The surface this binder covers combines a helical stretch, where hydrophobic side chains lie beside charged ones, with a neighbouring loop. It belongs to a response regulatory domain-containing protein from Actinomycetes.

Target sequence: MRADRPGWHAWWVTVRCLLVDDNLHFLTAARVLLEREGVAVVGTATAAADALHQAADLRPDVTLVDIGLGDESGFDLARQLAAGSDPAPVIMISTHAQDDYATLLATSPALGFISKITLSARAIHDVLAGGGPAAPPVSEPRGR

Starting binder, an 87-residue minibinder: PEDDVSEEELEEQMAVAEKIMKKLKKFAKKLLKKLKKIKNFQKAVKILQKVIDKLTKAVEKSSFSKRVKDRLLFHLNAIFILIVLSL

This is the structural model for those sequences.
């Protein structure tokens, strides 16, 4: 159930995630892992156009975007998602190290970065919470 | 508190956890070789998921502190992802 302005109940609400990656094996692994850990994977997309449509339709709490999205740029998609009405946070993901993308991440509207190898519900929650030691209990889900 | 064990006990637990992680890495390599023989990708992933679930439950039932359990679970997740990406 999506919350009705329940900032003080945010940690009770399942985070709804849209995954964007052209690697079907990764999408399978990420869905299995994240759903096991209590994150709802509400959609998956392998291309930017589909990701934009699903983001508008599903209104996820967070969208994970692979930096290398086939022959498209995940950073371009992140900018397009952020330009939307009431955009959800975008987290960039990659098999490469964050340092390889430091300049692009610094100029991106993406909220953060998670290595695909270390993906977890905790990693998502930490980025959404700004990496603090405790999740903020008053944070609203998407549409904050 | 999440770390209600002494600093000395925590260091001992971390040393044991490091040994466990080394054994898990060796196990993961052997498991990957066996899973690559399975032609159906979804079936291989389901088998892997069952193995990882059993290991996860064993870690959760252990007497390790929360910090040490979280570190072990982090490595189990990484092993799961790495194996699936290697299939």

Every structure and outcome here is a computational prediction, judged at the interface, rather than a measurement. The binder meets the target with its second and third helices. Each round mutates the incumbent, the best design so far, and mutated residues always belong to the binder.

Round 1 combines Gln42Asp, Asp53Tyr and Ile81Val. On the second helix, Gln42 grazes target Thr28 and Asp53 forms a salt bridge with target Arg36; on the third, Ile81 rests against target Leu33, Ile117 and Leu119. Predicted affinity is lower than the incumbent's. The variant cannot be placed reliably, so lost charge pairing and reduced hydrophobic bulk are only possible causes.

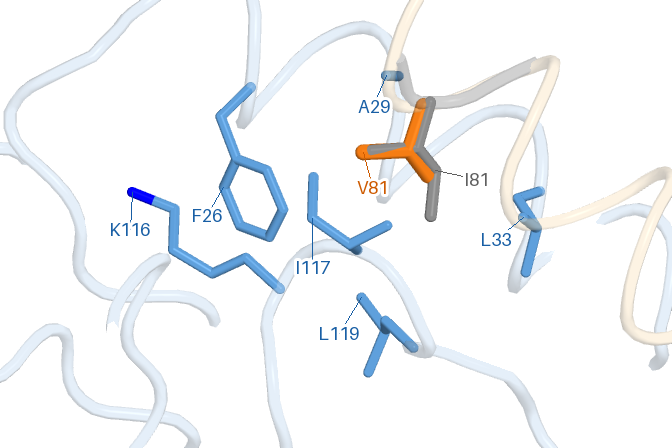
Ile81Val, laid onto the earlier pose, with the old side chain gray, the new one orange and target residues including Leu33, Ile117 and Leu119 blue. Here and below, any dashes link polar atoms that lie close in one sampled model; the discussion ignores those that don't recur across predictions.

Round 2 pairs Ala78Met, where the alanine brushes target Ile117, with Ile81His in the adjacent hydrophobic contact. According to the prediction, this variant binds far worse. No trustworthy complex emerges; polar histidine may suit the greasy patch poorly, or methionine may crowd it.

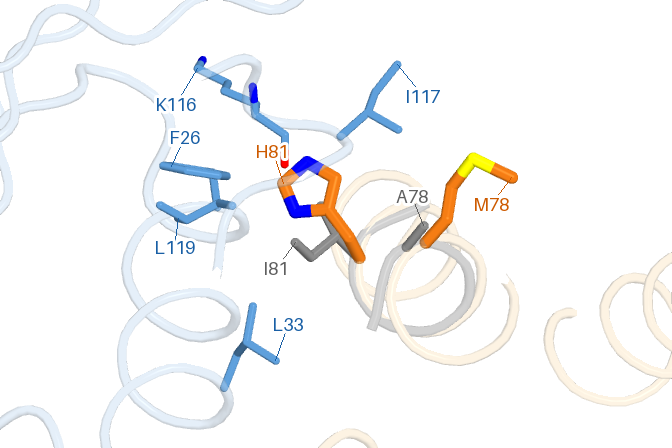
Ile81His and Ala78Met near target Phe26, Leu33, Ile117 and Leu119.

Round 3 tries Val45Gln and Asn77Trp. Val45 touches target Thr28, while Asn77 lies against target Leu33 and hydrogen-bonds to target Glu37. The pair is predicted to make a far poorer binder. Its placement is uncertain, but a bulky indole is unlikely to reproduce the small amide's bonding geometry.

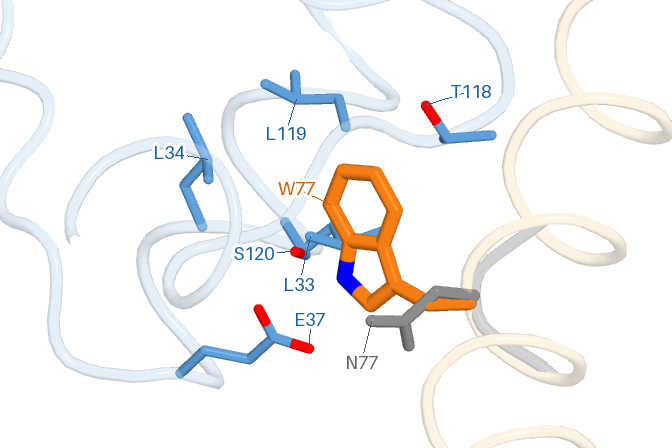
Asn77Trp, laid onto the earlier pose, near target Leu33, Glu37 and Leu119.

Round 4 introduces Thr56Ile and Phe74Glu. Thr56, on the second helix, has no stable partner, and Phe74, on the third, leans on target Thr118. Computationally, the variant binds far more favorably, and it becomes the incumbent. Ile56 now lies against target Arg36, Glu74 makes no lasting contact, and binder Asp53 loses its salt bridge. Arginine has a hydrocarbon stem that isoleucine may cover well, though either mutation could account for the gain.

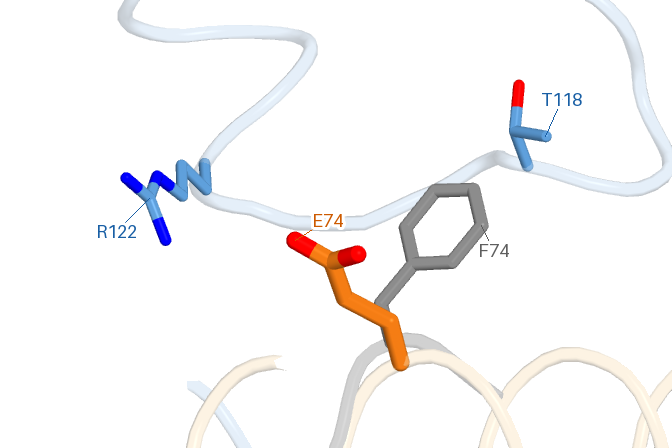
Phe74Glu near target Thr118 and Arg122.

Round 5 brings Gln42Ser, at the light contact with target Thr28, and Ile81Asp, where isoleucine meets target Leu33 and Ile117. With these mutations, we expect much looser binding. No dependable pose is found, plausibly because burying a carboxylate among hydrocarbons strips its water without compensation.

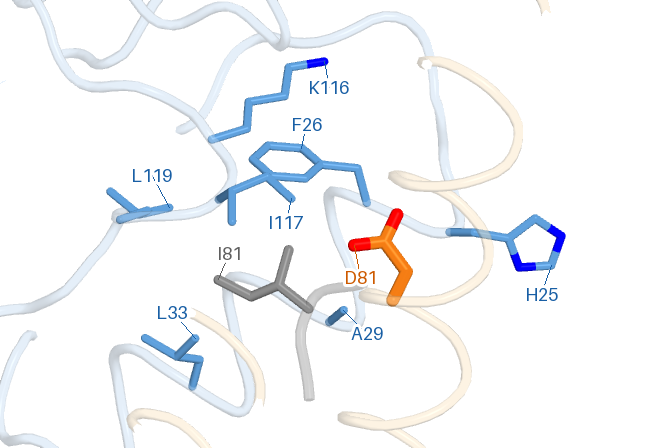
Ile81Asp near target Phe26, Leu33, Ile117 and Leu119.

Round 6 combines Phe41Gln, Gln42Glu and Ile56Asp along the second helix. Phe41 covers target His25 and Thr28, Gln42 skims that threonine, and Ile56 touches target Arg36. Predicted affinity is far lower. The geometry is unresolved, but replacing hydrophobic side chains with polar ones probably removes useful packing.

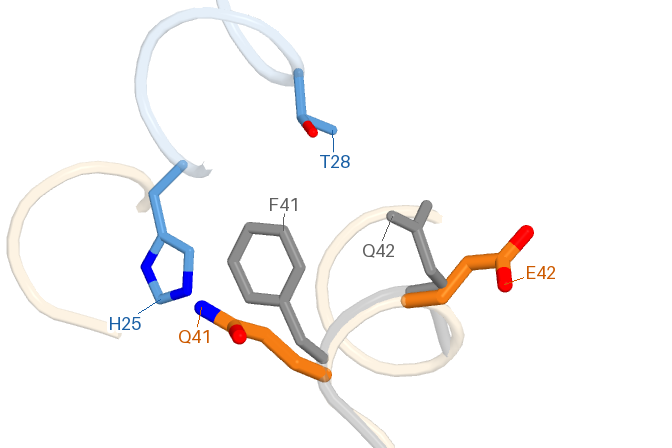
Phe41Gln and Gln42Glu, laid onto the earlier pose, near target His25 and Thr28.

Round 7 tests Gln49Asn and Leu85Glu. Gln49 contacts target Val32, and Leu85, near the binder's C-terminus, contacts target Phe26. The prediction has this variant binding worse. Both contacts persist, and Asn49 gains a hydrogen bond to target Arg36 while binder Asn77 loses its own to that arginine. A charge beside the aromatic ring is a plausible cost.

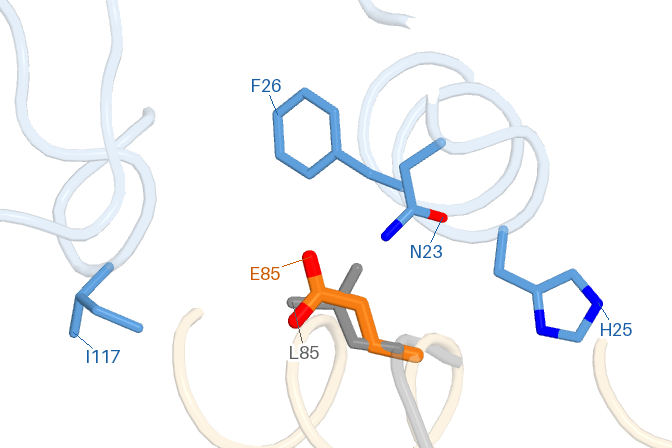
Leu85Glu near target Asn23, His25, Phe26 and Ile117.

Round 8 makes Phe41Trp and Phe80Ile. Phe41 sits over target His25 and Thr28, and Phe80, on the third helix, over target Ala29 and Val32. These mutations are predicted to leave a much poorer binder. No reliable arrangement results; since both replacements are hydrophobic, shape probably matters at one or both sites.

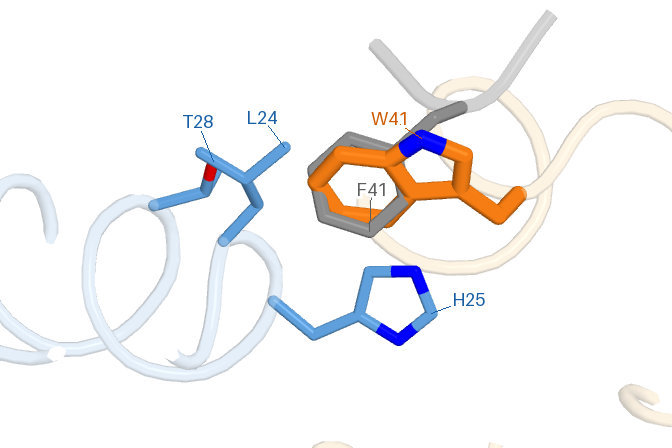
Phe41Trp near target Leu24, His25 and Thr28.

Round 9 pairs Gln49Asn, beside target Val32, with Arg71Lys, at a position lacking any regular target contact. In the computation, binding compares favorably with the incumbent's, and both mutations are carried forward. Asn49 keeps target Val32 and hydrogen-bonds to target Arg36, while Lys71 stays unengaged. The shorter amide seems well placed to accept that bond, which also casts suspicion on Leu85Glu in round 7.

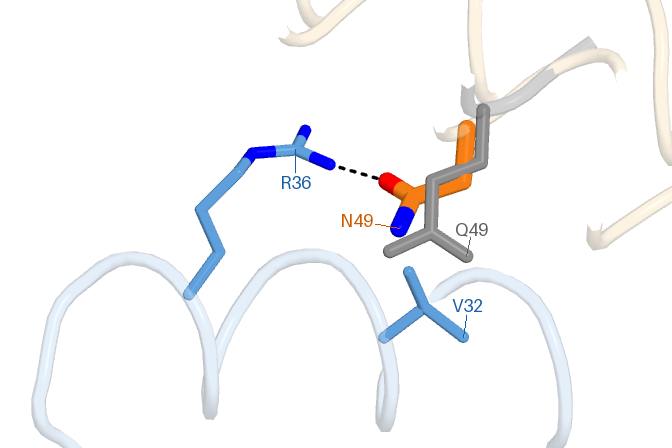
Gln49Asn near target Val32 and Arg36.

Round 10 introduces Arg67Lys, Asp70Glu and Leu72Ile on the third helix. Only Asp70 has a consistent partner, forming a salt bridge with target Arg122. Here we expect binding to hold about steady, and the incumbent stays. Glu70 keeps the bridge and the other positions remain unengaged, suggesting that either acid serves.

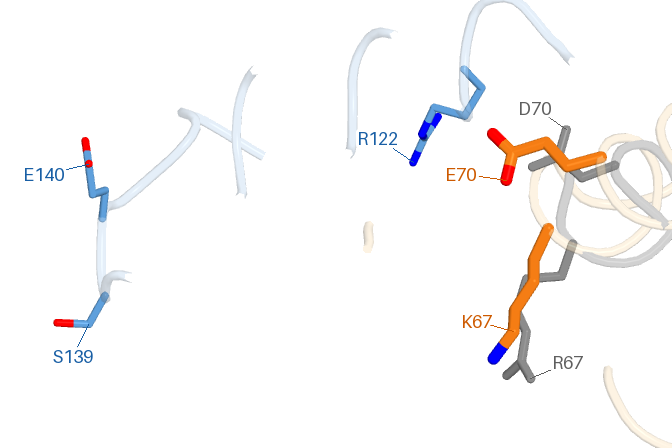
Asp70Glu and Arg67Lys near target Arg122, Ser139 and Glu140.

Round 11 combines Phe80Tyr and Leu85Ala. Phe80 spans target Ala29, Val32 and Leu33, and Leu85 meets target Phe26. Computed affinity is far lower. The binder finds no convincing position; an added hydroxyl on a nonpolar surface and a shortened side chain could both contribute.

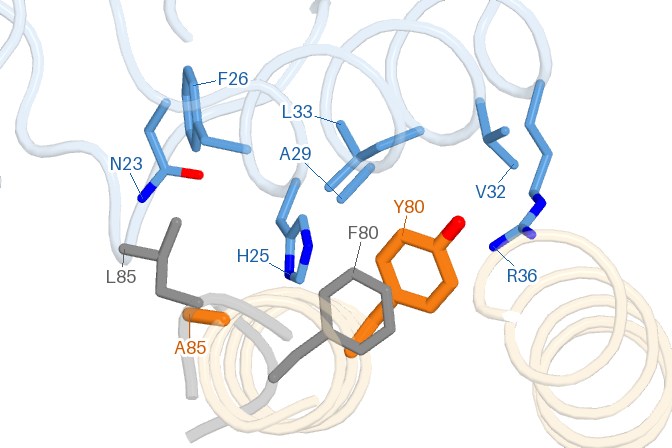
Phe80Tyr and Leu85Ala near target Phe26, Ala29, Val32 and Leu33.

Round 12 tries Glu74Asp, where glutamate just reaches target Thr118, and Leu85Gly, opposite target Phe26. According to the prediction, the variant binds far worse. Asp74 gains a salt bridge with target Arg122 and binder Val84 a backbone hydrogen bond with target His25, but Gly85 only grazes that histidine. The new polar contacts apparently cannot offset losing leucine's packing, and glycine may also loosen the helix.

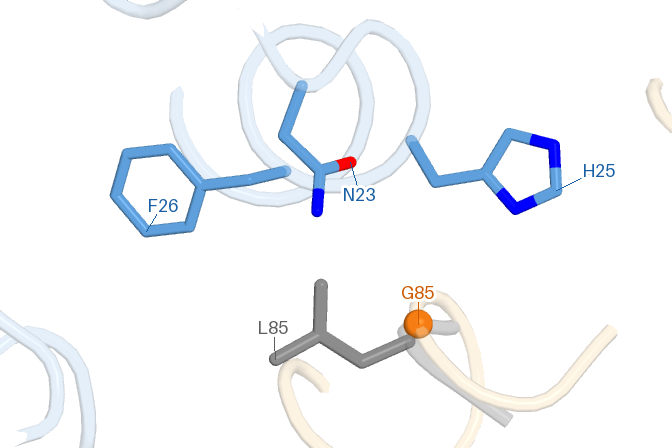
Leu85Gly near target Asn23, His25 and Phe26.

Round 13 makes Phe41Gly and Phe80Glu, replacing the ring over target His25 and Thr28 and the ring over target Ala29, Val32 and Leu33. The result is predicted to be a far poorer binder. Gly41 hardly reaches the histidine, while Glu80 forms a salt bridge with target Arg36. Some packing appears elsewhere, but binder Asn49 loses its hydrogen bond, Asp70 its bridge and Leu85 its contact with target Phe26. The rings may help seat the whole interface.

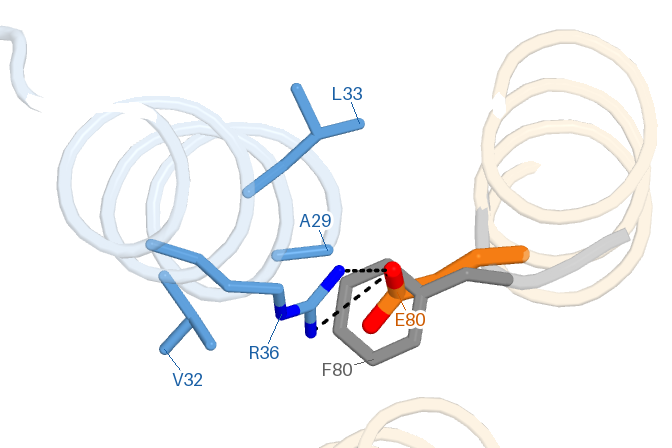
Phe80Glu near target Ala29, Val32, Leu33 and Arg36.

Round 14 brings Lys66Ser, Glu74Arg and Phe80Tyr. Lys66 has no persistent partner, Glu74 brushes target Thr118, and Phe80 covers the same hydrophobic patch. Computationally, binding compares unfavorably with the incumbent's. Arg74 puts positive charge near target Arg122, and Tyr80 no longer reaches target Leu33. Binder Asp53 regains its bridge, but Val45 and Asn49 on its helix lose their contacts. Repulsion and altered packing are both plausible causes.

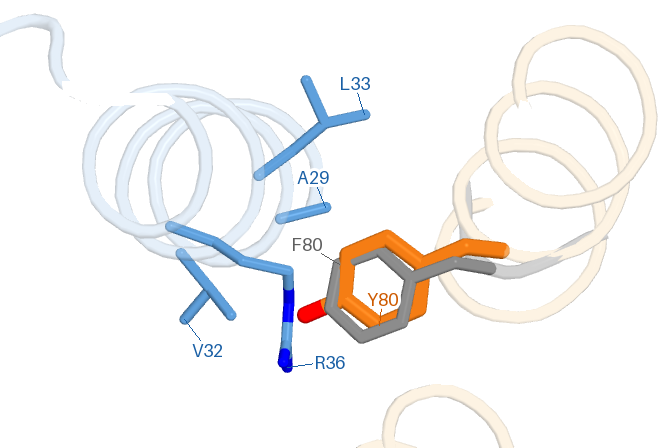
Phe80Tyr near target Ala29, Val32, Leu33 and Arg36.

Round 15 combines Leu48Ala, Asp53Glu and Asp70Glu. Leu48 makes no sustained target contact, Asp53 skims target Arg36, and Asp70 pairs with target Arg122. With these mutations we expect tighter binding, and all three enter the incumbent. Ala48 stays unengaged, Glu53 settles against target Arg36, Glu70 keeps its bridge, and binder Val84 gains a backbone hydrogen bond with target His25. The longer reach at 53 may help, although no variant isolates it.

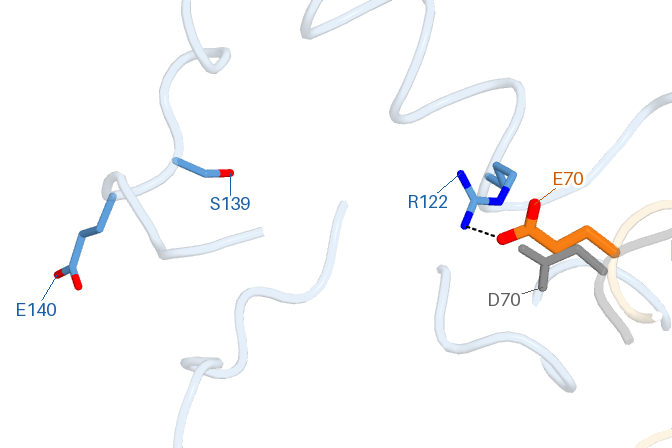
Asp70Glu near target Arg122, Ser139 and Glu140.

Round 16 tests Phe41Met, at the contact with target His25 and Thr28, and Ile56Thr, at the contact with target Arg36. Predicted affinity is far lower. Met41 retains only the histidine, and both Thr56 and binder Glu53 disengage from the arginine. Binder Val84 loses its hydrogen bond, and Leu85 its packing, with target His25. Both regions seem weakened, so neither mutation can take sole blame.

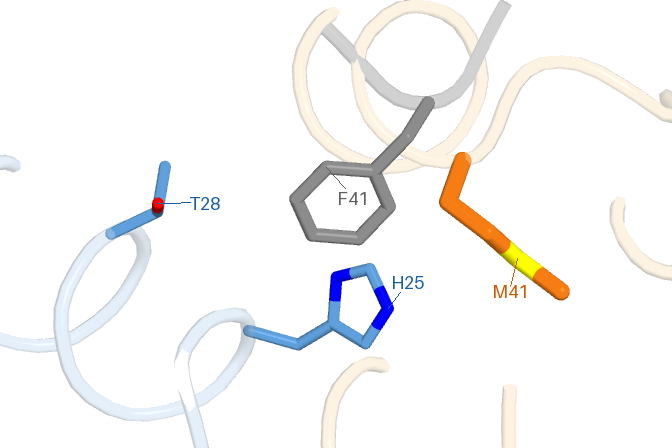
Phe41Met near target His25 and Thr28.

The best design is the one from round 15, carrying Leu48Ala, Gln49Asn, Asp53Glu, Thr56Ile, Asp70Glu, Arg71Lys and Phe74Glu. It is predicted to bind far better than the start, with a confidently modelled interface.

Final sequence: PEDDVSEEELEEQMAVAEKIMKKLKKFAKKLLKKLKKIKNFQKAVKIANKVIEKLIKAVEKSSFSKRVKEKLLEHLNAIFILIVLSL

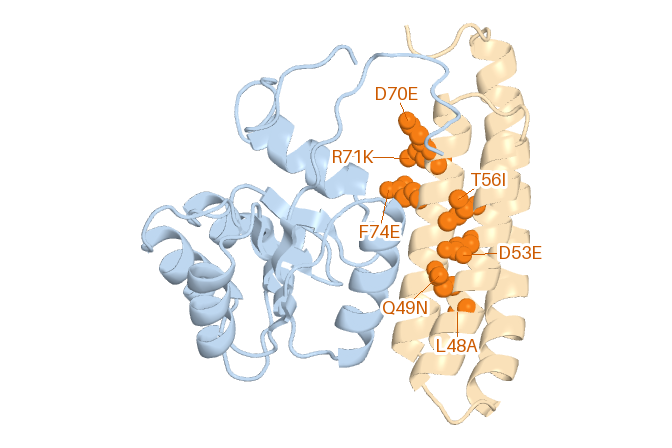
The final complex, with the target pale blue, the binder pale orange and side chains that differ from the start as orange spheres.

Against this target, the predictions favor keeping a closely fitted hydrophobic centre: binder Phe41 on target His25 and Thr28, Phe80 on target Ala29, Val32 and Leu33, Ile81 on target Leu33, and Leu85 on target His25 and Phe26. Every variant altering one of these fares worse, though always with more than one mutation present. Binder Val45, Ala78, Leu82 and Val84 complete the packing.

Around that centre, the predictions favor surrounding target Arg36 with small hydrogen-bonding amides at binder positions 49 and 77, glutamate at 53 and isoleucine at 56, while an acid at 70 pairs with target Arg122. They argue against charged, polar, shortened or reshaped side chains at the central positions, and more tentatively against positive charge at 74. Above all, they disfavor giving up hydrophobic packing in exchange for a new salt bridge.